# Nanobody design against sigma-70

The target is RNA polymerase subunit sigma-70 from Clostridia, possibly just one domain of it.

Target sequence: MKKEDLRGKKYLESLLWYGTEIGEKTAELAYWQAAGGYSSGTSEADEILEREVELERLIRTLTQKKLDATRMIDEIQDPVARAVLRRRYILGDTWAKVAESCGGMSERNAHYVHDIALFDFEKIFTEE

Starting nanobody, numbered sequentially along the chain: EVQLVESGGGLVQAGGSLRLSCVASGIISDDSIMAWYRQPPGNERDWVATIIVTLTQYADSVKGRFTVSRDNAKNTLYLQMNSLEPEDTATYYCWDDDAKIWGQGTLVTVSS

Here is the predicted structure of the unmutated complex.
């Protein structure tokens, strides 16, 4: 089975952009929460509240997907594989940071461990 | 159990438009993450668009031409494809991230 055919790989890759969206939506939520005391009892106040609810749903949904992935990564028995996948896809670290944080390995070796870890993850992902 | 069935594919000339539908057999939550993928002939399945609640995301190759949307009352995910190019020729698949299932696919062929 080729690496590019792994459904788990595509699942994990989507998490990288979820992290960015969580950060942006959290900052926007804080902005609207601070603004919500102005002009109370108006249609603008109602729109602000509706936007806050939408942002909370987005943040919650994206965060739950990262938590689901964390649970699956934690089932992998190889501790180095777990660390590489967690750093890359949950924490959003660059490959340089992943390599440094996982025992100071080279970036090439981090990619090698990652490729093996994807097969470990696929086994868990398809069993779920 | 959810099953996904895509439809709306066909033959269209470059510059034309198509609207794909993906009907789910079960109830799709407002919060479900759904996506469109496509598989060009002889190639791997590529991501096209995702919808998360009200957030939409698109592959660079389709931004501005494709629009993903959903109608929760009809349990249906849509992909509106405008300004079609021959490079858009592919089998298009619907994906439900909560159920982790694919649809059967619908073929889109864009002729020059």
């Amino acid at each position: 089975m080729k690496k590019e055919d792994l459904r788990g790989k595509k699942y994990l890759e989507s998490l990288l952009w979820y992290g960015t969206e969580i950060g942006e939506k959290t900052a926007e939520l804080a902005y609207w929460q601070a603004a919500g005391g102005y002009s109370s009892g108006t249609s603008e106040a109602d729109e602000i509240l509706e936007r806050e609810v939408e942002l909370e749903r987005l943040i919650r949904t994206l965060t739950q997907k990262k938590l689901d992935a964390t649970r699956m990564i934690d089932e992998i028995q190889d501790p180095v594989a777990r660390a590489v996948l967690r750093r890359r896809y949950i924490l959003g670290d660059t490959w340089a940071k992943v390599a440094e944080s996982c025992g100071g390995m080279s970036e090439r070796n981090a990619h090698y461990v990652h490729d093996i870890a994807l097969f470990d993850f696929e086994k868990i992902f398809t069993e779920e | 159990e959810v099953q996904l069935v895509e439809s709306g594919g066909g033959l269209v000339q470059a510059g034309g438009s198509l609207r794909l539908s993906c009907v789910a057999s079960g109830i799709i939550s407002d919060d479900s993450i759904m996506a469109w993928y496509r598989q060009p002939p002889g190639n791997e399945r590529d991501w096209v668009a995702t919808i998360i609640v009200t957030l939409t995301q698109y592959a660079d190759s389709v931004k501005g031409r494709f629009t993903v949307s959903r109608d929760n009352a009809k349990n249906t995910l849509y992909l509106q494809m405008n300004s079609l190019e021959p490079e858009d020729t592919a089998t298009y698949y619907c994906w439900d991230d909560d159920a982790k299932i694919w649809g059967q696919g619908t073929l889109v062929t864009v002729s020059s």

All structures and binding outcomes here are computer predictions, not measurements.

## Step 1

What does K100M, in the binder's CDR3, do to the starting design?

Prediction: The variant is predicted to bind more weakly. Binder K100 packs against target F125, but with methionine the complex cannot be placed confidently, so new contacts are unknown. Methionine keeps a long, flexible chain, which suggests that lysine's charged tip matters. The starting design remains the running best.

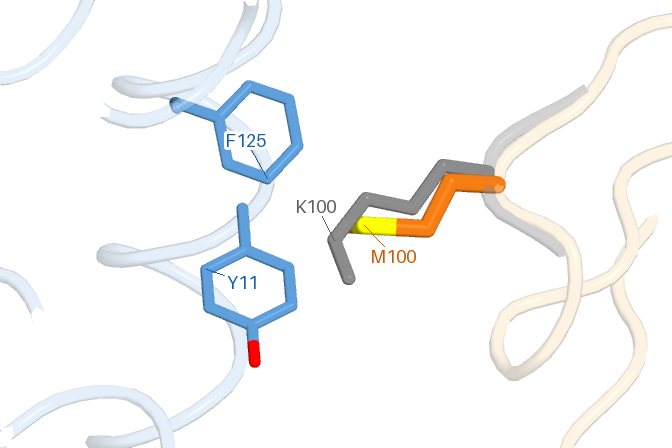
K100M laid onto the earlier design's pose near target Y11 and F125, with the old side chain gray, the new one orange and target residues blue. The close-ups each come from a single predicted structure, whose polar contacts are dashed; the discussion ignores those that don't recur across predictions.

## Step 2

How does the binder respond to S32D in CDR1 and Q57N in CDR2?

Prediction: Predicted affinity increases. Binder position 32 has no stable contact before or after, and the shorter amide of N57 packs on target W17 as glutamine did. Elsewhere, binder T50, W47 and W102 gain packing on target W17, K10 and R7 respectively, while binder I33 leaves target T61. The binder may be settling differently, though neither mutation can be credited alone. Both are carried forward.

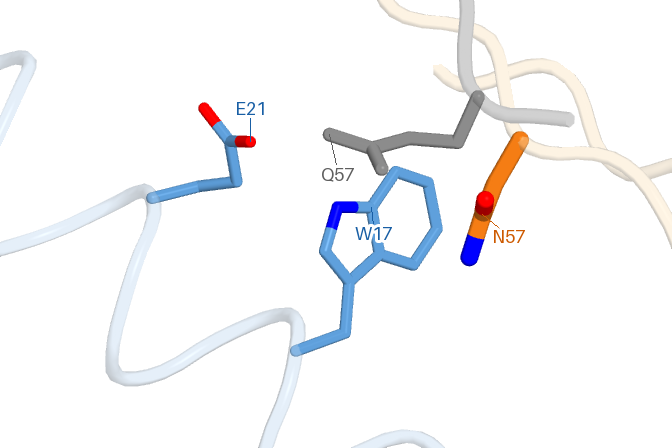
Q57N beside target W17 and E21.

## Step 3

What happens with T54R in CDR2?

Prediction: This variant is expected to bind more weakly than the running best. Binder T54 hydrogen-bonds to target E54. Arginine makes a salt bridge there instead, but also brings its positive charge close to target R51, and binder W47 loses its packing on target K10. These costs may outweigh the new ion pair. Threonine stays.

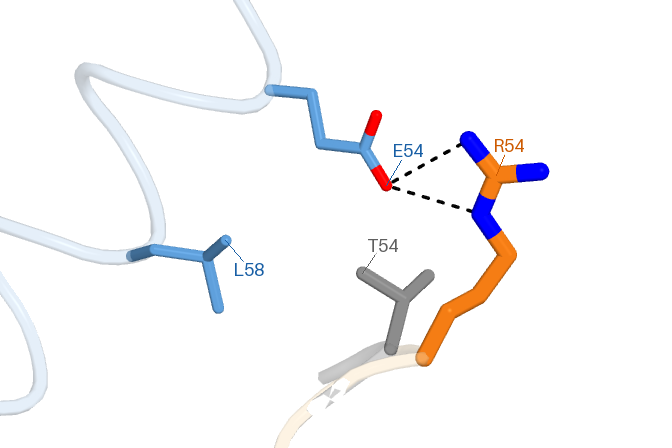
T54R with target E54 and L58.

## Step 4

What follows from I52M in CDR2 together with W95Q in CDR3?

Prediction: Predicted affinity decreases sharply. Binder I52 sits against target W17, Y18 and L62, a largely hydrophobic patch, while binder W95 only grazes target R7. The variant has no reliable pose. A more flexible chain on the patch or the loss of a large ring could be responsible. Neither mutation is kept.

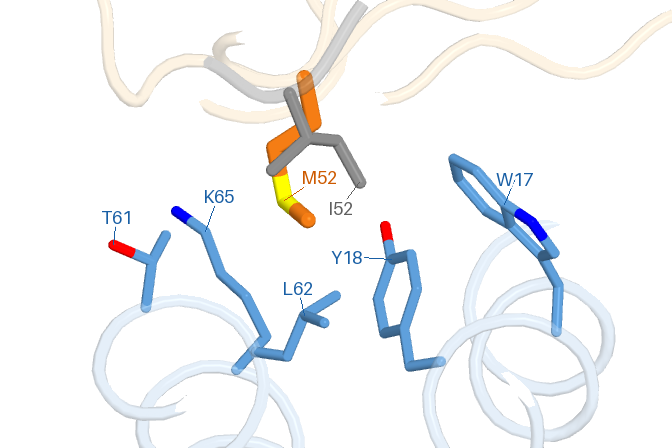
I52M among target W17, Y18, T61, L62 and K65.

## Step 5

How do I52T in CDR2 and K100W in CDR3 fare?

Prediction: The pair is predicted to bind much more weakly, and its placement is uncertain. Threonine offers less nonpolar surface than binder I52 for target W17, Y18 and L62. Tryptophan replaces the charged chain that lay on target F125 with a rigid ring system. Either could hurt, and both are dropped.

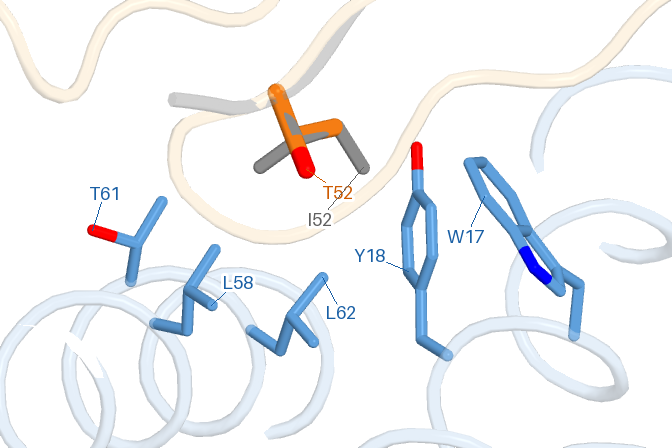
I52T laid onto the earlier design's pose, with target W17, Y18, L58, T61 and L62.

## Step 6

What is the effect of L55W, T56I and N57H in CDR2, plus D98S in CDR3?

Prediction: Computed affinity falls steeply, with no dependable pose. In the running best, binder L55 packs on target W17, E21 and L58, binder N57 rests on that same tryptophan, and binder T56 just brushes it. Binder D98 forms a salt bridge with target K65, which serine cannot do. Crowding in CDR2 and the lost charge are both plausible causes. The set is discarded.

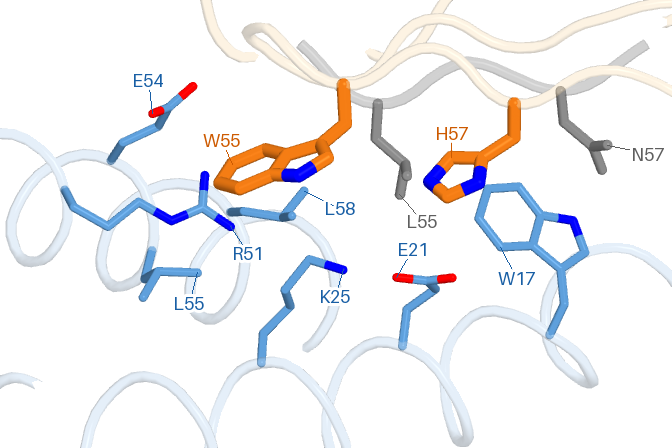
L55W and N57H near target W17, E21, K25, E54 and L58.

## Step 7

What does T54E in CDR2 do?

Prediction: Predicted affinity is about the same. The binder trades threonine's hydrogen bond to target E54 for a salt bridge with target R51 and packing on target L58, but its new negative charge lies close to target E54. Binder I52 also shifts from target Y18 to T61. As in step 3, either charge at this site meets both an attractive and a repulsive neighbor, which may explain why neither helps. The running best is unchanged.

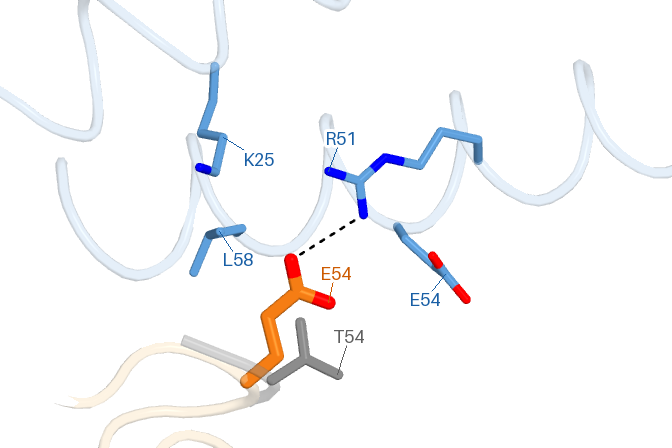
T54E among target K25, R51, E54 and L58.

## Step 8

How does the design take D31E in CDR1 with I52R in CDR2?

Prediction: It is predicted to bind far more weakly, and no trustworthy pose emerges. Binder D31 packs on target R57 and forms a salt bridge with it, and glutamate preserves that charge. Arginine puts a charge where binder I52 met target W17, Y18 and L62. That makes I52R the likelier culprit, though it is not tested alone. Both mutations are left behind.

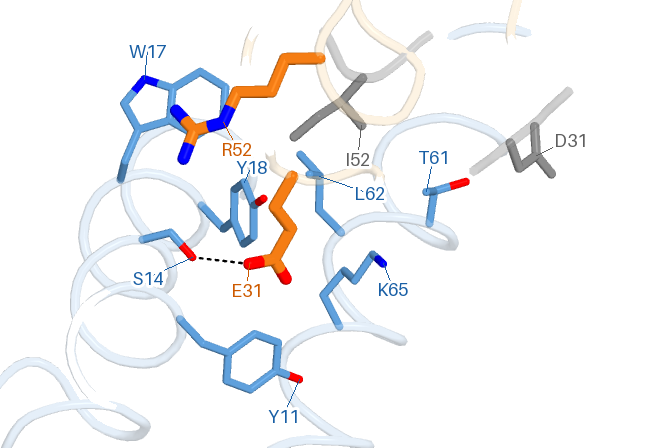
I52R and D31E with target W17, Y18, T61, L62 and K65.

## Step 9

What comes of L55I, T56P and N57T in CDR2, along with D98F in CDR3?

Prediction: Modelled affinity decreases greatly, and the binder's position is unresolved. Branching next to the backbone and a proline could reshape the loop that lies on target W17, E21 and L58. Phenylalanine also removes the charge that paired binder D98 with target K65. These effects cannot be separated, and none of the mutations is retained.

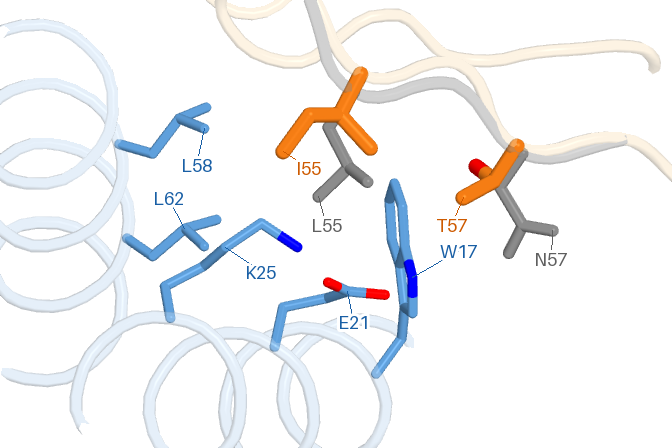
L55I and N57T laid onto the earlier design's pose, with target W17, E21, K25, L58 and L62.

## Step 10

What happens when I33D in CDR1 accompanies T50Y in CDR2?

Prediction: Much weaker binding is predicted, without a credible pose. Binder I33 packs on target Y18 and K65, and binder T50 on target W17. Aspartate might pair with the lysine but gives up nonpolar surface, while tyrosine may be too large for threonine's space. The running best stands.

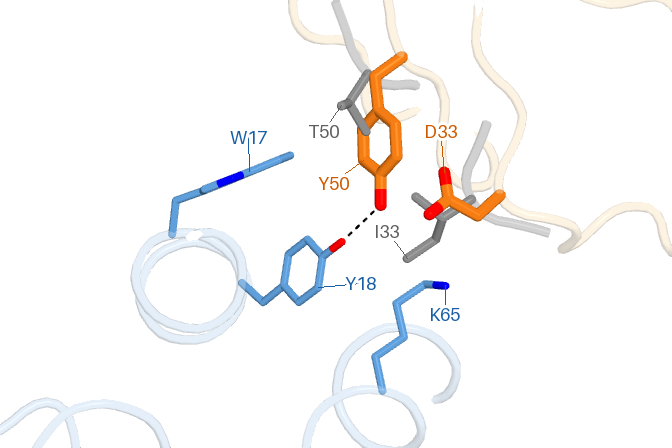
I33D and T50Y near target W17, Y18 and K65.

## Step 11

How do I52L in CDR2 and K100R in CDR3 affect the design?

Prediction: The variant is predicted to bind more tightly. Binder position 52 stays hydrophobic, moving from target W17, Y18 and L62 to target L58, T61 and L62. Binder R100 keeps the packing on target F125, reaches target M72, and hydrogen-bonds to the F125 backbone. Its own backbone also bonds to target R7.

In the framework, binder R45 gains a backbone hydrogen bond to target K10 as binder W47 leaves that residue, and binder E44 packs on target E4 despite their like charges. Leucine's shape and arginine's extra hydrogen-bond donors may both contribute. The pair enters the running best.

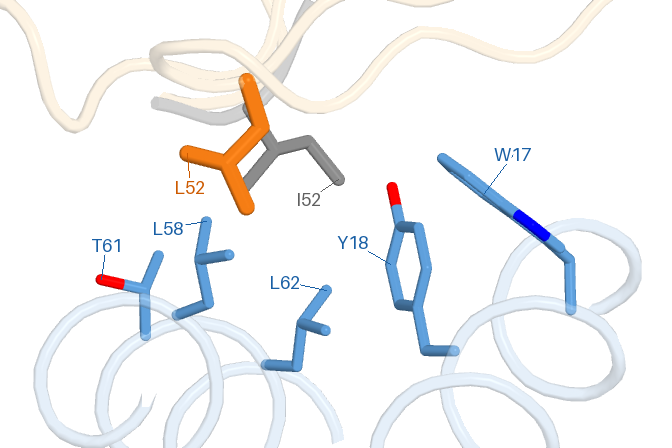
I52L with target W17, Y18, L58, T61 and L62.

## Step 12

What do D31Y and I33W, both in CDR1, bring?

Prediction: Predicted affinity drops heavily, and the complex has no convincing arrangement. Tyrosine cannot keep binder D31's salt bridge with target R57. Tryptophan needs much more room than binder I33 occupies against target Y18 and K65. The added bulk may be too much for this loop, and neither mutation is adopted.

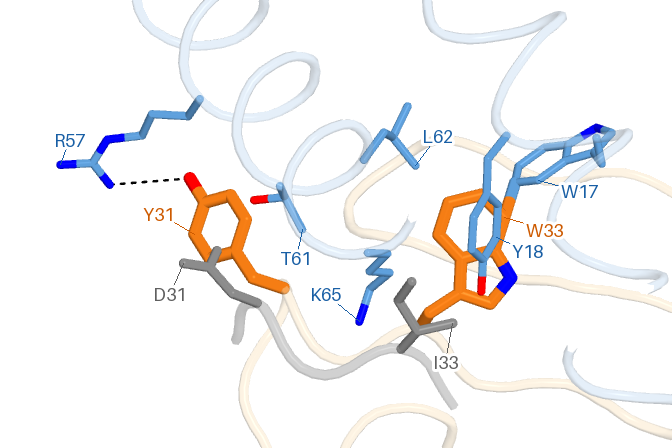
I33W and D31Y near target W17, Y18, R57, T61, L62 and K65.

## Step 13

What is the result of V53L in CDR2?

Prediction: The binder is expected to bind more tightly. Leucine packs on target R57 and L58 as valine did, and binder I33 regains contact with target T61. The longer nonpolar chain probably fits better against the target's leucine and the hydrocarbon stem of its arginine. Made alone, this mutation earns the credit and is carried forward.

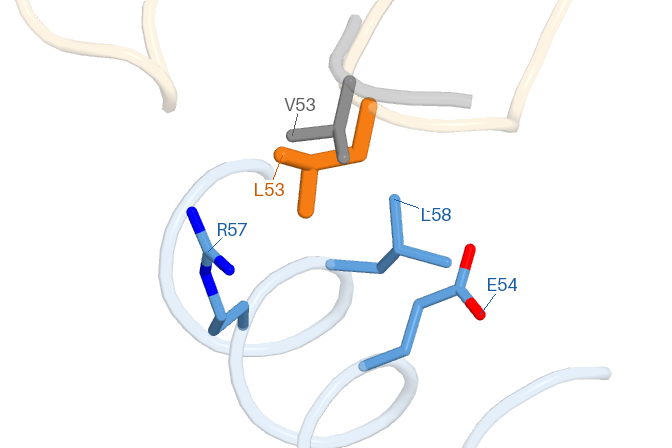
V53L beside target E54, R57 and L58.

## Step 14

How does the binder fare with S29P and I33V in CDR1, and D97E and A99L in CDR3?

Prediction: Computed affinity increases. Binder positions 29 and 99 make no lasting contact in either form. The smaller V33 keeps target K65 but gives up target Y18 and T61. Binder E97 still packs on target Y11 but loses aspartate's packing and salt bridge with target K65.

Binder D31 exchanges its salt bridge with target R57 for a backbone hydrogen bond to target K65. Binder E44 moves from target E4 to D5, and binder W47 replaces R45 against target K10. These contacts do not clearly explain the gain, and no single mutation can claim it. All four join the running best.

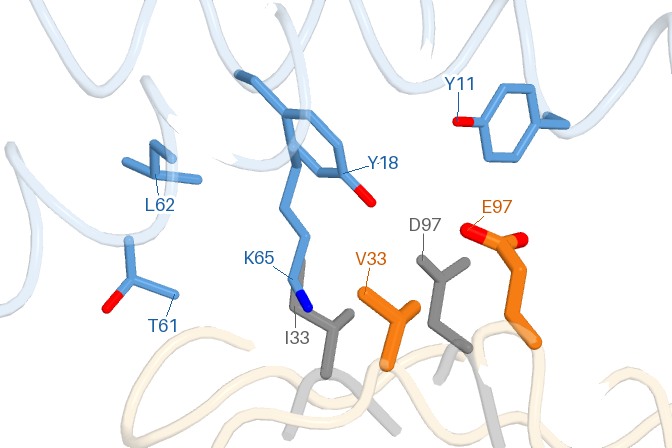
I33V and D97E with target Y11, Y18, T61, L62 and K65.

## Step 15

What does L53E in CDR2 change?

Prediction: Weaker binding is predicted. Binder L53 now packs on target R57, L58 and T61. Glutamate forms a salt bridge with that arginine and still touches target L58, but leaves T61. Binder L52 moves from target Y18 to T61, and binder D98 no longer sits near the like-charged target D68. Together with step 13, this suggests that nonpolar packing is worth more here than an ion pair. Leucine stays.

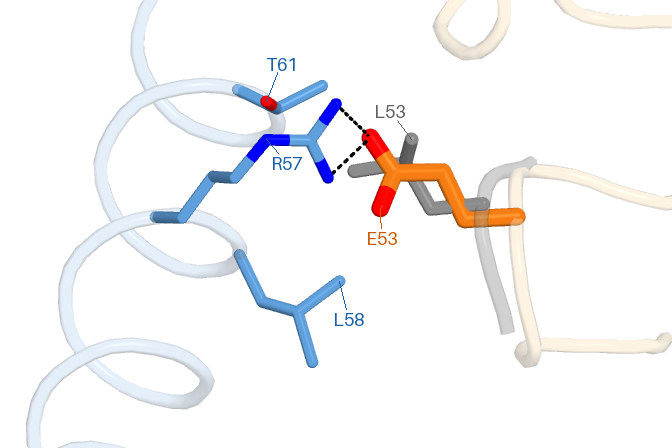
L53E against target R57, L58 and T61.

## Step 16

What follows from D31G in CDR1 and L52Q in CDR2?

Prediction: Expected affinity decreases sharply, leaving the pose in doubt. Binder D31 has a backbone hydrogen bond to target K65, and glycine could loosen that stretch of loop. Binder L52 packs on target Y18 and K65 in the running best, where a polar amide may be a poor substitute. Both mutations are set aside.

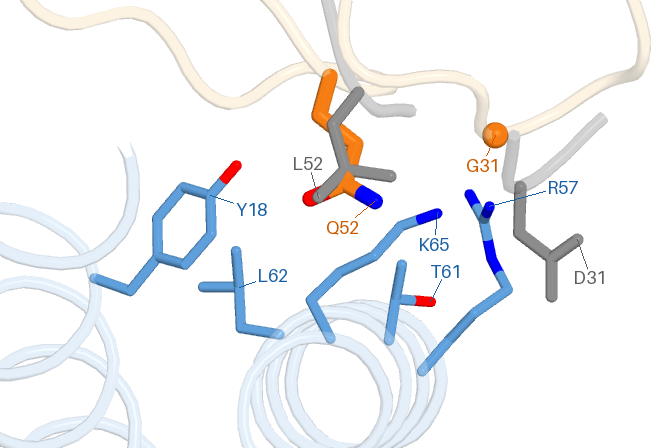
L52Q and D31G near target Y18, R57, T61, L62 and K65.

## Step 17

How do T50N in CDR2 and D98N in CDR3 perform?

Prediction: The variant is predicted to bind much more weakly. Binder N50 still packs on target W17, but neutral N98 has only a glancing contact with target K65 in place of aspartate's salt bridge. Binder V33 takes over from L52 on target Y18, binder Y37 replaces W47 on target K10, and binder E44 moves from target D5 to E4. The lost salt bridge is a plausible cause, although T50N may contribute. Neither is kept.

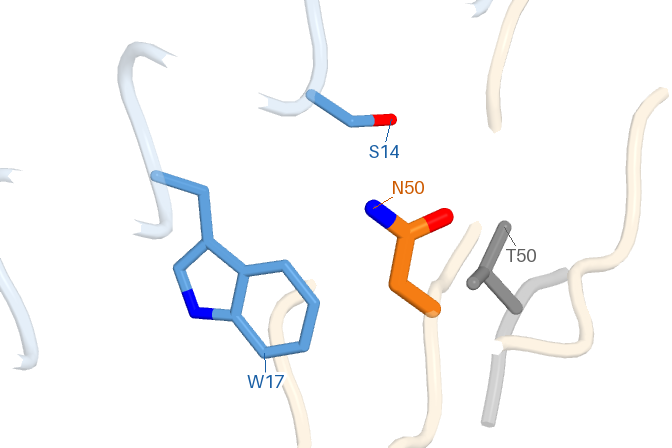
T50N beside target S14 and W17.

## Step 18

What happens with L52Y in CDR2?

Prediction: There is a large decrease in predicted affinity. Tyrosine keeps leucine's contact with target K65 but swaps target Y18 for L62. Binder D31 and V33 both lose their hold on target K65, and binder E44 leaves target D5. New packing of binder Y37 on target K10 and binder W95 on target R7 does not compensate. The ring seems too bulky for this site and may displace CDR1. Leucine is retained.

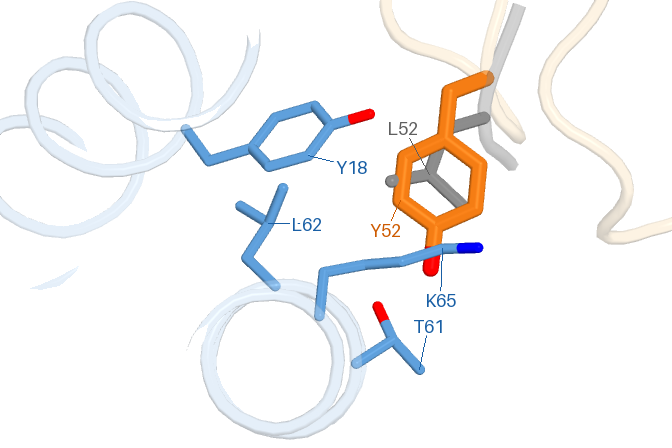
L52Y among target Y18, T61, L62 and K65.

## Step 19

What is the effect of D31Q in CDR1 with D98E in CDR3?

Prediction: Predicted affinity is essentially unchanged. Binder Q31 keeps the backbone hydrogen bond to target K65, and binder E98 keeps the salt bridge with it. The longer acid no longer lies near target D68, while binder E44 loses its packing on target D5. Preserving the interactions with the lysine may be why the pair is tolerated. The running best stays as it is.

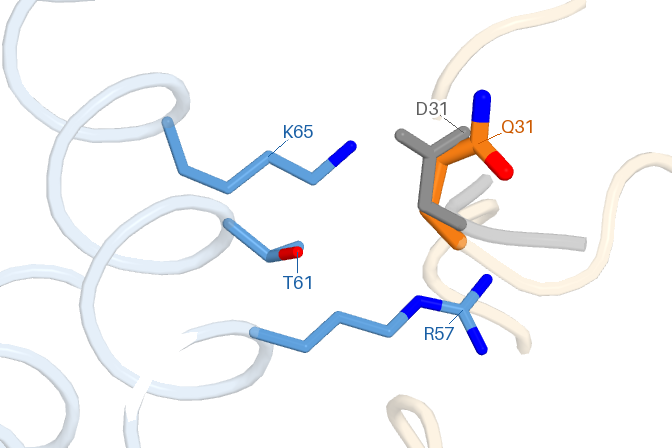
D31Q near target R57, T61 and K65.

## The overall best design

The design from step 14 is the overall best. It carries S29P, S32D, I33V, I52L, V53L, Q57N, D97E, A99L and K100R. It is predicted to bind much more tightly than the starting nanobody, and its interface is modelled with confidence.

Final sequence: EVQLVESGGGLVQAGGSLRLSCVASGIIPDDDVMAWYRQPPGNERDWVATILLTLTNYADSVKGRFTVSRDNAKNTLYLQMNSLEPEDTATYYCWDEDLRIWGQGTLVTVSS

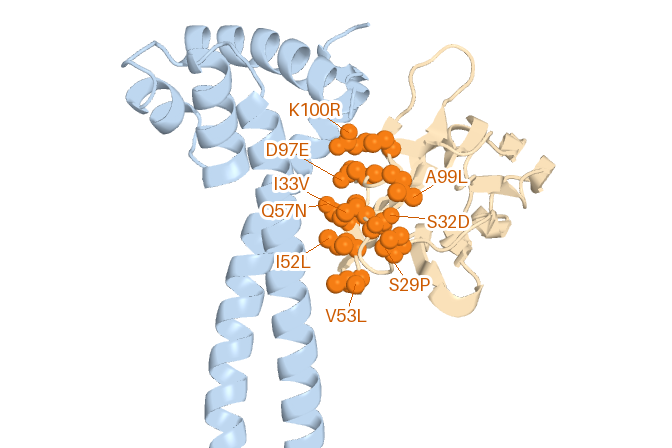
The whole final complex, with the target pale blue, the binder pale orange and side chains that differ from the start as orange spheres.

## What this target wants from a binder

The predictions favor medium-sized aliphatic side chains in CDR2. Leucines at binder positions 52, 53 and 55 cover a helical surface that includes target W17, Y18, L58, T61 and L62. Compact T50 and N57 on the binder also rest on target W17, while neither charge tried at binder position 54 improves on threonine.

Around target K65, they favor a small hydrophobic residue at binder position 33, a backbone hydrogen bond involving position 31, and an acid at position 98. Every variant lacking that acid has much lower predicted affinity, though each carries other mutations too.

Near target F125, a long, positively charged chain is favored at binder position 100, with arginine able to both pack and hydrogen-bond. Binder W47, W95, E97 and W102 extend the interface to target K10, F125, Y11 and R7 respectively.

The predictions argue against tyrosine at binder position 52 and, less directly, against polar or charged residues there, bulky rings in CDR1 and several simultaneous changes across positions 55 to 57. They also discourage adding a salt bridge that sacrifices nonpolar packing or lands beside a like charge.